The site on this target, a polyhydroxyalkanoic acid system protein from Cellvibrionaceae, poses a mixed chemical problem. Across helix, strands and loops, leucines and isoleucines lie among glycines, serines and basic residues. An antibody Fv has to cover greasy side chains while compensating any polar groups that it takes out of water.

Target sequence: MKEVRVRRQHQLGQQACLEIADKITDGLINRIGGSKSVDGNTIHYKHISGSKGELVATDSALEINVKLGLLVRSLGKTIEQEINEACDKHLG

Starting Fv: VH: EVQLVESGGGLVQPGGSLRLSCAASGYNIRFIIINWVRQAPGKGLEWVGWILQSLGHPTYAADFKRRFTFSLDTSKSTAYLQMNSLRAEDTAVYYCAKLNTEDEDEVSGFDVWGQGTLVTVSS VL: DIQLTQSPSSLSASVGDRVTITCSASQDIGTRLNWYQQKPGKAPKVLIYFASTLESGVPSRFSGSGSGTDFTLTISSLQPEDFATYYCQQLASPIFTFGQGTKVEIK

Folding the sequences together gives this model.
């Protein structure tokens, strides 16, 4: 699995969604490292494993796309499950 | 720059255990990828596995995953290789090596190696 | 796991000779193959990344070629410091493997 895509609907609005996306990304950086940059309603994430993530906050959805690095491609289903669980906790 | 120094090698009886250390300087060992490679006398290089602590999932070559365990102590900037149930064929020089990922998001090769530590498994 | 087979296992050569070492992969690995040099009592040193890219400071007499399953390391004019054992390594999967090595000896 080279890529994980998750889309979650919400009724929180873009700004609240972006704050949630930022919290999810900061938690990830604290746990496993990496860096982020914020560009409007999009958060970009990079990790030393070669993995790259985009979290796009809209008025009605959080869209998460992760391109998996070589060392972690076998973890795709596990990562998808963890992303869905993080979304469950923060978006309800 | 990263420097790696292995230690903890020595003589051990078959069935015994030994823990090797790989001390790193110049980088936070939590965020670099450490590989272990061994070389039996007169033989070739054999990859044992890699660890990146921040991923939480070390990867082992199949022959080693039951007997060998990787860990890190970030406060000491040291990676460990715990070897259990040692056999004569485990006699080798053990190296730790850093995987090079600095230039891009790609895995390129082992750019920094320690000098190795000798493990001898003998009665 | 991806197996790498080097050929020959050893060779004898004289200073100034052209030396060719091959590495064959059990499956397509693109260009994700490195070459290492190891001298007795020393740790290996990377020579070539990605089949053909020389590491900084490696003499231009070393070159690598190939893609897919068949790869070659060439030393165009062997020097006294090149007598060593050479290993290929694949990094096309999270399970890395080395070839068995090729020893280059003085004739």
């Amino acid at each position: 699995m080279k890529e994980v895509r998750v889309r979650r609907q919400h009724q929180l609005g873009q700004q609240a969604c972006l704050e949630i996306a930022d919290k999810i990304t900061d938690g990830l950086i604290n746990r496993i490292g990496g860096s982020k940059s914020v560009d409007g309603n999009t958060i970009h994430y990079k990790h030393i494993s070669g993995s790259k993530g985009e979290l796009v906050a809209t008025d009605s959805a959080l869209e998460i796309n992760v391109k998996l690095g070589l060392l972690v491609r076998s973890l795709g289903k596990t990562i998808e499950q963890e992303i869905n669980e993080a979304c469950d906790k923060h978006l309800g | 720059e990263v420097q790696l120094v292995e230690s903890g090698g020595g003589l051990v009886q078959p069935g015994g255990s030994l823990r090797l250390s790989c001390a790193a300087s110049g980088y936070n060992i939590r965020f670099i990828i450490i590989n272990w490679v061994r070389q039996a006398p007169g033989k070739g290089l054999e990859w044992v596995g890699w660890i990146l602590q921040s991923l939480g999932h070390p990867t082992y070559a199949a022959d080693f995953k039951r007997r060998f365990t990787f860990s890190l102590d970030t406060s000491k900037s040291t990676a460990y290789l715990q070897m259990n149930s040692l056999r004569a064929e485990d006699t080798a020089v053990y190296y730790c090596a850093k995987l090079n990922t600095e230039d891009e998001d790609e895995v390129s090769g082992f750019d920094v190696w320690g000098q190795g530590t000798l493990v001898t498994v003998s009665s | 796991d991806i197996q790498l087979t080097q050929s020959p296992s050893s060779l004898s050569a004289s200073v100034g000779d052209r030396v060719t070492i091959t590495c064959s992969a059990s499956q397509d690995i693109g260009t994700r193959l490195n070459w290492y040099q190891q001298k007795p009592g020393k740790a290996p040193k990377v020579l070539i990344y990605f089949a053909s890219t020389l590491e900084s400071g490696v003499p231009s007499r070393f070159s690598g070629s190939g893609s897919g399953t068949d790869f070659t390391l060439t030393i165009s004019s062997l020097q006294p410091e090149d007598f060593a054992t050479y290993y290929c390594q694949q990094l096309a999967s999270p399970i890395f493997t080395f070839g068995q090595g090729t020893k280059v000896e003085i004739k």

Residues are numbered sequentially along each chain, not by an antibody scheme, and the binder's are marked heavy or light. All structures and shifts in binding here are computed, not measured.

## Design 1

Does heavy p.Leu99Phe, with light p.Ala92Thr, p.Pro94Glu and p.Phe96Glu, strengthen the binder's hold on the target?

Prediction: No, binding stays roughly where it was. Light Glu96 gives up the phenylalanine's contact with target Leu71, but heavy Phe99 and light Glu94 now lie against that leucine. Light position 94 also leaves target Leu70 and hydrogen-bonds to target Ser74. Gains and losses may cancel, and the starting design is kept.

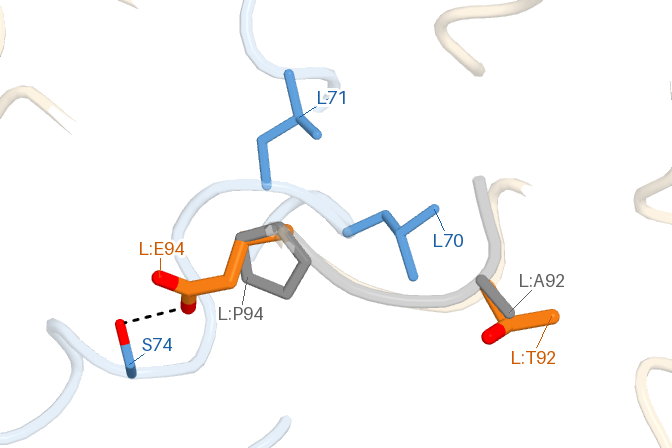
Light p.Pro94Glu and p.Ala92Thr, with old side chains gray, new ones orange, and target Leu70, Leu71 and Ser74 blue. Only one of the repeated predictions is pictured each time, with dashes for its possible hydrogen bonds; the text counts only contacts that most of the models share.

## Design 2

Might the heavy p.Ser54Ala variant be expected to bind more poorly?

Prediction: No; binding should be similar. In CDR-H2, alanine still rests against target Ile32 but lacks the serine's hydrogen bond to its backbone, which suggests that this bond contributes little. The change is not kept.

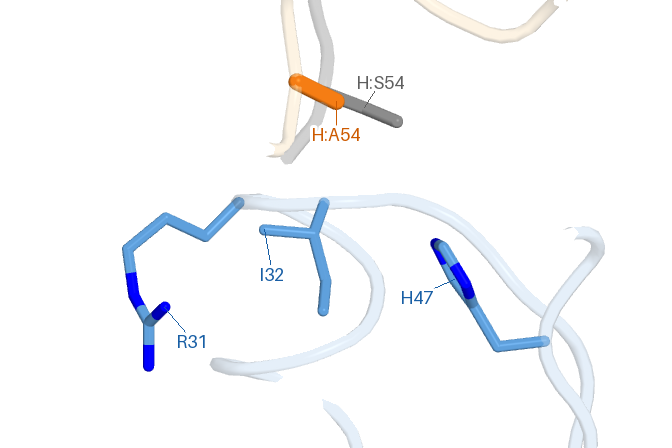
Heavy p.Ser54Ala beside target Arg31, Ile32 and His47.

## Design 3

After heavy p.Glu104Gly and p.Val107Pro in CDR-H3, does the Fv bind more or less avidly?

Prediction: More avidly, it seems. Heavy Glu104 has no stable partner, whereas glycine forms a backbone-to-backbone hydrogen bond with target His47. Neighboring heavy Asp103 gains contact with target Gly34 and a bond to the backbone of target Ser35. Heavy position 107 trades packing against target Leu71 for a glancing contact with target Leu70. Shedding a side chain plausibly lets the loop approach the target strand, though proline may also help shape it. This becomes the best design so far.

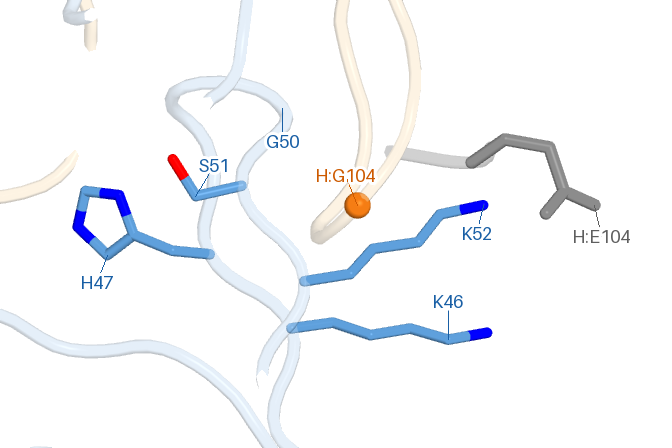
Heavy p.Glu104Gly near target Lys46, His47 and Lys52, with the old binder laid onto the new pose.

## Design 4

Does a variant with heavy p.Ser54Gly, p.His57Lys and p.Gly104Ser, plus light p.Pro94Leu, at least match the best design so far?

Prediction: No, it falls far short. It cannot be placed reliably on the target, so its contacts are unknown. The replaced residues meet target Ile32, Leu75, His47 and Leu70, respectively, so several parts of the interface may suffer together. Design 3 stands.

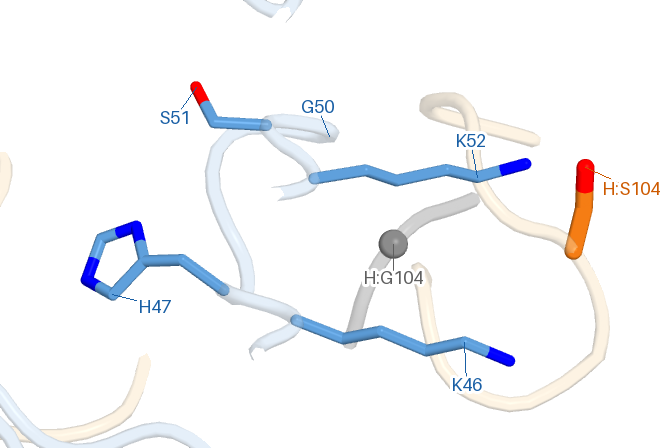
Heavy p.Gly104Ser laid onto the earlier pose, near target Lys46, His47 and Gly50.

## Design 5

Is binding preserved, improved or reduced following heavy p.Glu102Gln and light p.Pro94Tyr?

Prediction: Preserved. Heavy position 102 only grazes target His47 and Ile48, charged or not. Light Tyr94 skims target Leu70 and Leu71, whereas proline sits snugly against the former. Both positions appear tolerant, and neither change is kept.

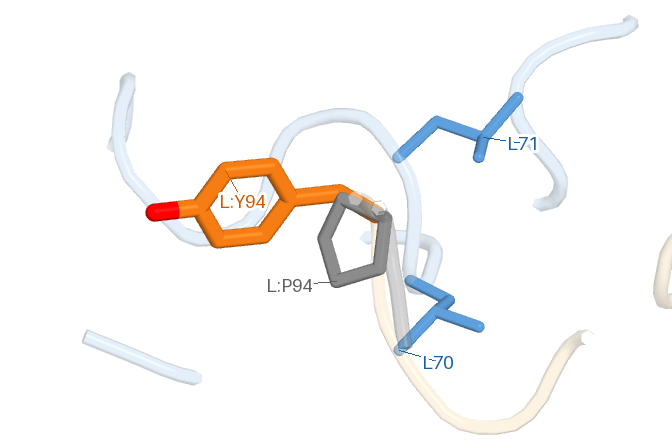
Light p.Pro94Tyr beside target Leu70 and Leu71.

## Design 6

Does light p.Leu91Tyr in CDR-L3 tighten the hold on the target?

Prediction: No, binding gets weaker. Either side chain merely brushes target Leu70, but contacts shift elsewhere. Heavy Pro107 and light Pro94 gain target Leu71, while heavy Ile33 loses target Ile48, and heavy Asp103 loses target Gly34 and its bond to the target Ser35 backbone. The larger ring may displace neighboring loops. Leucine stays.

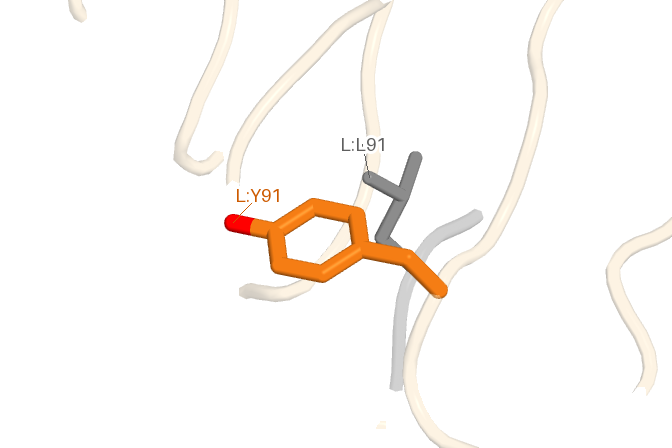
Light p.Leu91Tyr, with no target residue close enough to draw.

## Design 7

Might heavy p.Ile33Phe, p.Leu52Arg, p.Asp103Leu and p.Gly104Asp together give poorer binding?

Prediction: Yes, far poorer binding is expected, and no dependable bound structure emerges. In Design 3, heavy Ile33 and Leu52 meet target Ile48, while heavy Asp103 and Gly104 between them hydrogen-bond to target Ser35, His47 and Ile48. Putting charge at a greasy contact and hydrocarbon at a polar one could each be costly. All four changes are dropped.

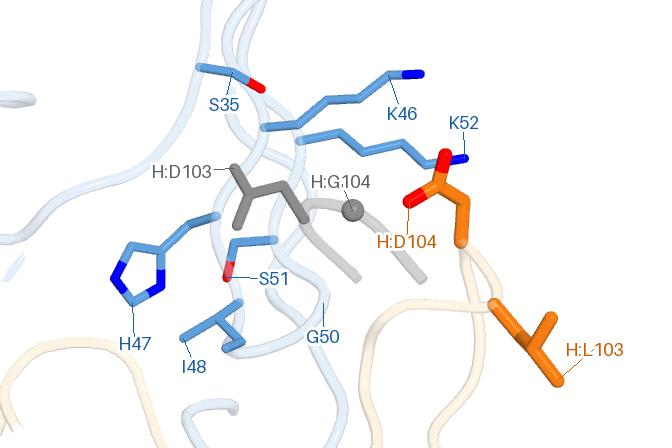
Heavy p.Asp103Leu and p.Gly104Asp laid onto the earlier pose, near target Ser35, Lys46, His47 and Ile48.

## Design 8

After heavy p.Asp103Leu, p.Asp105Ser and p.Pro107Ile, with light p.Ala92Ile, is binding more or less avid?

Prediction: Much less avid, it seems, with the placement uncertain. Three of the original residues touch the target only lightly. That makes heavy Asp103 the likeliest loss, since leucine cannot reproduce its side-chain hydrogen bonding, though removing proline could also loosen the loop. Design 3 stands.

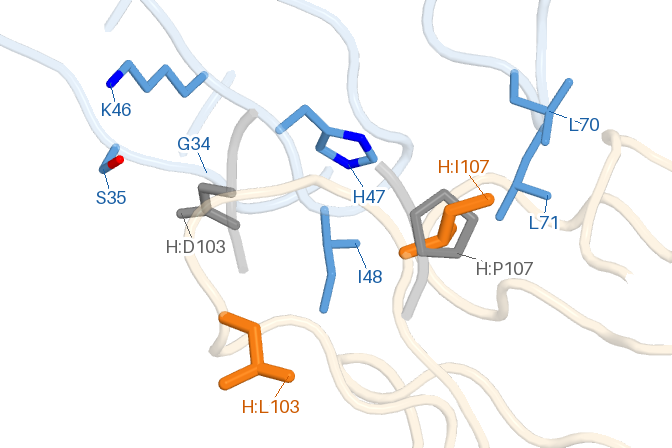
Heavy p.Asp103Leu and p.Pro107Ile laid onto the earlier pose, near target Gly34, Ser35, Leu70 and Leu71.

## Design 9

With the best design so far as the bar, does heavy p.Leu52Trp plus light p.Ser93Asn clear it?

Prediction: No, it misses by a wide margin and yields no trustworthy complex. Heavy Leu52 fits against target Ile48, whereas light Ser93 hardly reaches target Leu70. Crowding by tryptophan is a reasonable but untested explanation. Neither change is kept.

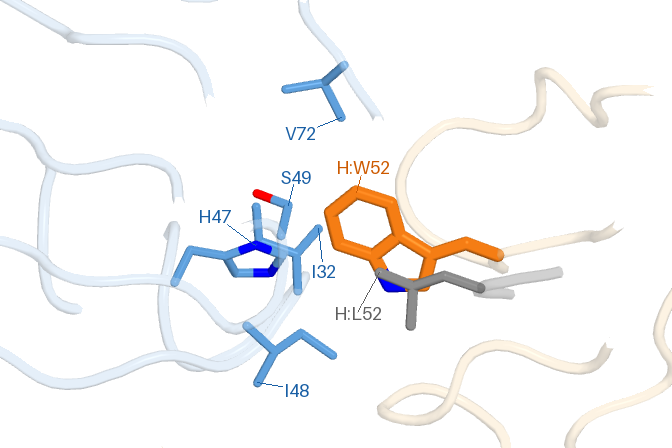
Heavy p.Leu52Trp among target Ile32, His47, Ile48 and Val72.

## Design 10

Following heavy p.Ser54Asp, p.Leu55Gly and p.Gly104Lys, with light p.Ser93Asp, is binding preserved, improved or reduced?

Prediction: Greatly reduced, and the new contacts cannot be read with confidence. Heavy position 55 loses the side chain that covers target Ile32 and His47, while lysine adds bulk where heavy Gly104 meets the target backbone. Either could contribute. Design 3 stands.

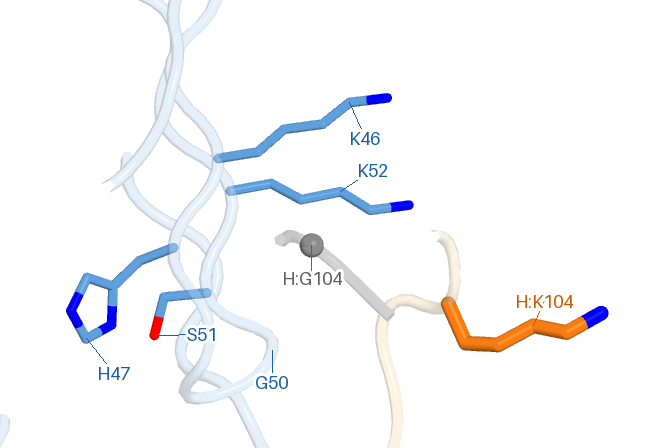
Heavy p.Gly104Lys laid onto the earlier pose, near target Lys46, His47 and Lys52.

## Design 11

Do heavy p.Arg30Gly, p.Ser54Asp, p.Gly104Ser and p.Glu106Gly strengthen binding?

Prediction: No, it gets far weaker. Heavy position 30, in CDR-H1, loses its hydrogen bonds to the backbones of target Asn30 and Arg31. Heavy positions 54 and 104 lose theirs to target Ile32 and His47. Even unchanged heavy Asp103 lets go of target Gly34 and Ser35, suggesting that its contacts depend on its surroundings. The changes are discarded.

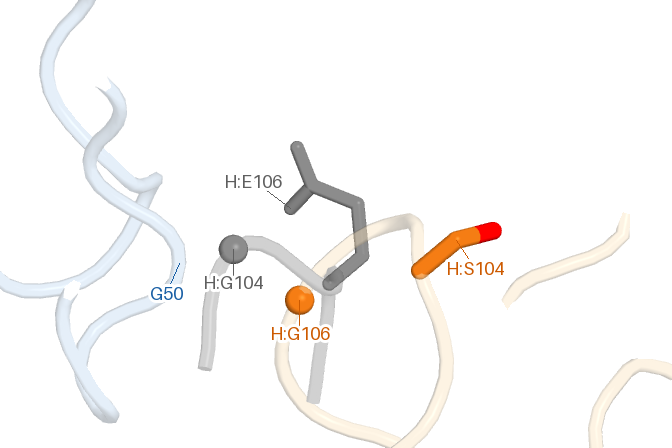
Heavy p.Gly104Ser and p.Glu106Gly near target Gly50, with the old binder laid onto the new pose.

## Design 12

Might the heavy p.Asp105Glu variant be expected to bind more poorly?

Prediction: No; it should bind better. This CDR-H3 side chain keeps its charge and grows by one methylene. Both versions only skim target Gly50, and heavy Leu55 loses its packing against target Ile32, so the contacts do not explain the gain. This is now the best design so far.

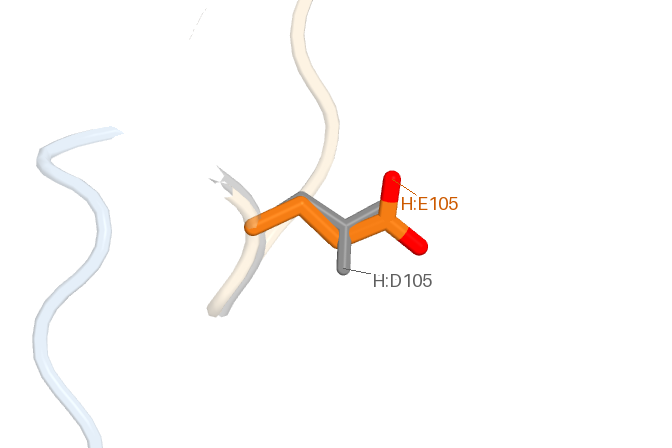
Heavy p.Asp105Glu, with no target residue near enough to show.

## Design 13

After heavy p.Phe31Tyr, p.Leu52Arg and p.Gly104Arg, with light p.Ser93Lys, does the Fv bind more or less avidly?

Prediction: Far less avidly, it seems, with no reliable docking arrangement. Three positive charges arrive at a site that already carries basic residues. The arginines also replace the partners of target Ile48 and His47, so poor fit is as plausible as repulsion. The effect of adding a hydroxyl to the ring that meets target Ile32 and Gly33 cannot be separated. Design 12 stands.

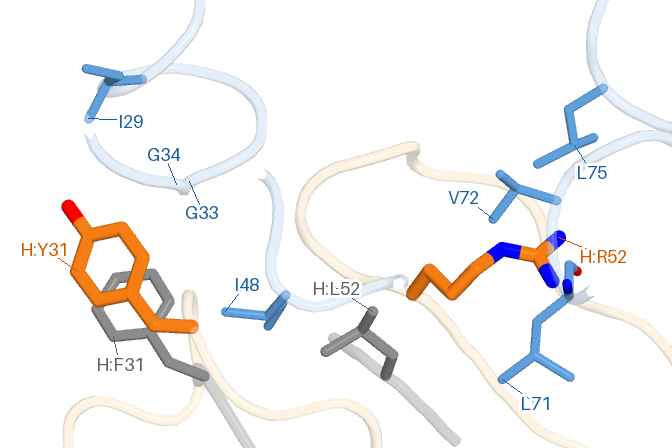
Heavy p.Phe31Tyr and p.Leu52Arg near target Gly33, Gly34, Ile48 and Leu71.

## Design 14

Is a variant with heavy p.Pro58Thr and p.Asn100Arg, plus light p.Arg32Tyr and p.Leu91Thr, at least as good as the best design so far?

Prediction: Yes, and it surpasses it. In CDR-L1, light Tyr32 settles against target Leu70, where arginine makes no lasting contact. Light Thr91 remains marginal, and neither new heavy residue engages the target steadily. Elsewhere, heavy Glu105 gains a backbone-to-backbone bond with target Gly50 and heavy Glu106 meets target Gly69, although heavy Ile33 loses target Ile48 and Leu71. An aromatic ring covering leucine is an attractive explanation, but loop rearrangement could matter too. All four changes carry forward.

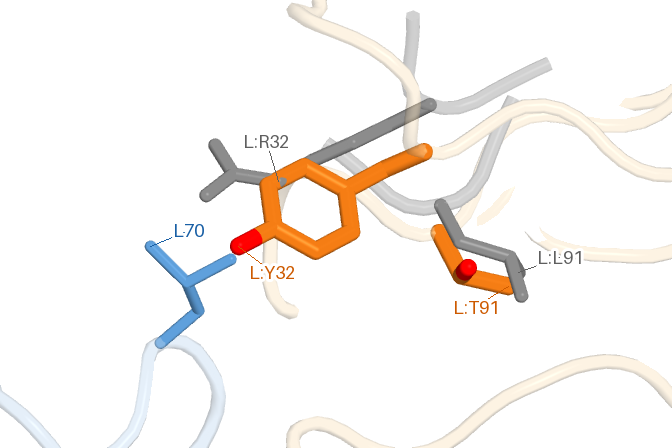
Light p.Arg32Tyr and p.Leu91Thr beside target Leu70.

## Design 15

Is binding preserved, improved or reduced following heavy p.His57Val, p.Gly104Ser and p.Glu106Pro, with light p.Tyr32Lys?

Prediction: Sharply reduced. Heavy Val57 still meets target Leu75, but the other three positions disengage, losing hydrogen bonds to the backbones of target His47 and Leu70 along with the aromatic contact. Heavy Asp103 and Glu105 also lose bonds to target Ser35 and Gly50, as though CDR-H3 peels away. Design 14 stands.

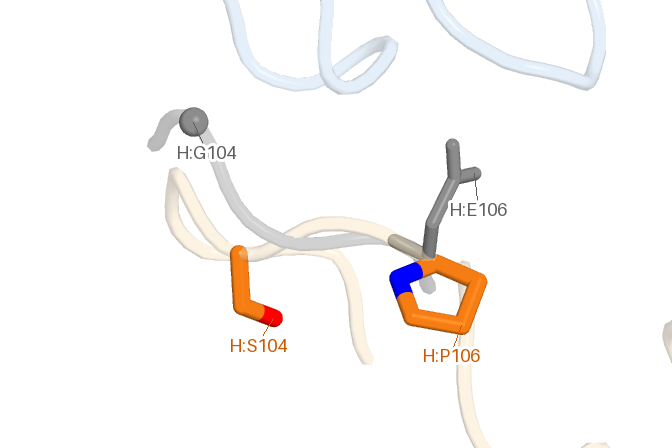
Heavy p.Gly104Ser and p.Glu106Pro, with the old binder laid onto the new pose and no target residue close enough to draw.

## Design 16

Do heavy p.Leu52Phe and p.Glu106Asn, with light p.Thr91His and p.Phe96Met, give a firmer hold?

Prediction: No, binding gets much weaker. Yet heavy Phe52 retains target Ile48 and adds target His47, heavy Asn106 keeps the bond to target Leu70, and light Met96 still meets target Leu71. Heavy position 106 loses its charge and its contact with target Gly69, but the contacts hardly explain so large a drop. None of the changes is kept.

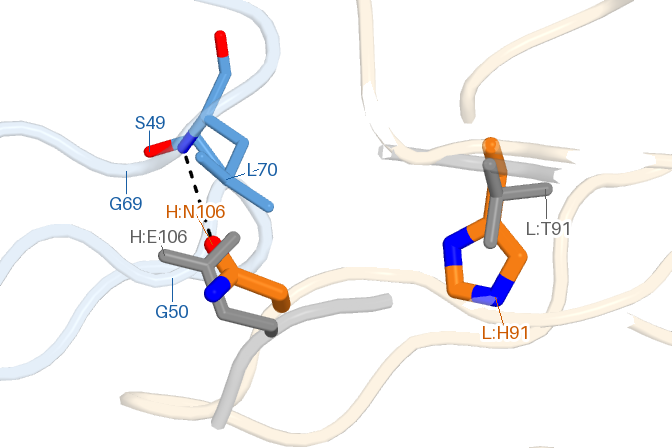
Heavy p.Glu106Asn and light p.Thr91His near target Ser49, Gly50, Gly69 and Leu70.

## Design 17

Might heavy p.Ser54Tyr make for a poorer binder?

Prediction: Yes, poorer binding is expected. Tyrosine keeps the contact with target Ile32, reaches target Leu75 and hydrogen-bonds to target Glu82, while heavy Glu106 gains a salt bridge with target Arg73. However, heavy Leu52 comes off target Ile48, and heavy Leu55 off target Ile32 and His47. The lost leucine packing apparently outweighs the additions, and serine stays.

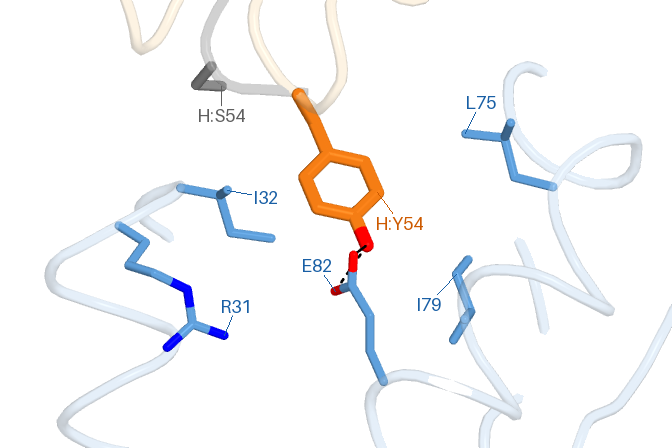
Heavy p.Ser54Tyr among target Ile32, Leu75 and Glu82.

## What this target wants

Design 14 is the best overall, with far better predicted binding than the start. It carries heavy p.Pro58Thr, p.Asn100Arg, p.Glu104Gly, p.Asp105Glu and p.Val107Pro, with light p.Arg32Tyr and p.Leu91Thr.

Final Fv: VH: EVQLVESGGGLVQPGGSLRLSCAASGYNIRFIIINWVRQAPGKGLEWVGWILQSLGHTTYAADFKRRFTFSLDTSKSTAYLQMNSLRAEDTAVYYCAKLRTEDGEEPSGFDVWGQGTLVTVSS VL: DIQLTQSPSSLSASVGDRVTITCSASQDIGTYLNWYQQKPGKAPKVLIYFASTLESGVPSRFSGSGSGTDFTLTISSLQPEDFATYYCQQTASPIFTFGQGTKVEIK

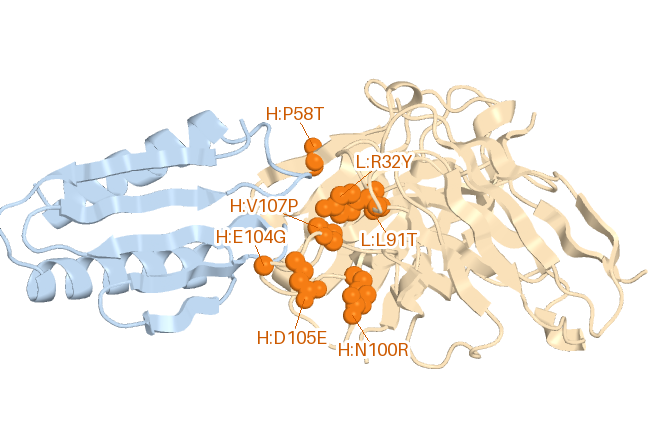
The final complex, with the target pale blue, the binder pale orange and side chains that differ from the start as orange spheres.

The predictions favor a CDR-H3 that lies close enough to make a run of hydrogen bonds, mostly to backbone. Heavy Asp103, Gly104, Glu105 and Glu106 pair with target Ser35, His47, Gly50 and Leu70, respectively. Glutamate over aspartate at heavy position 105 is the only gain traced to a single change.

Around that loop, they favor fitted nonpolar contacts: heavy Leu52 on target Ile48, heavy Phe31 and Leu55 on target Ile32, light Tyr32 on target Leu70, and the rings of heavy Trp50 and light Phe96 on target Leu71. Heavy position 54 suits a small residue such as serine or alanine, while light position 94 accepts some variety.

They disfavor tyrosine at heavy position 54 or light position 91, each tested alone. Every design that replaces heavy Leu52, Asp103 or Gly104 is also predicted to bind far worse, though always with other changes present. The cautious choice at those three is to keep a medium aliphatic side chain, a short acid and no side chain at all.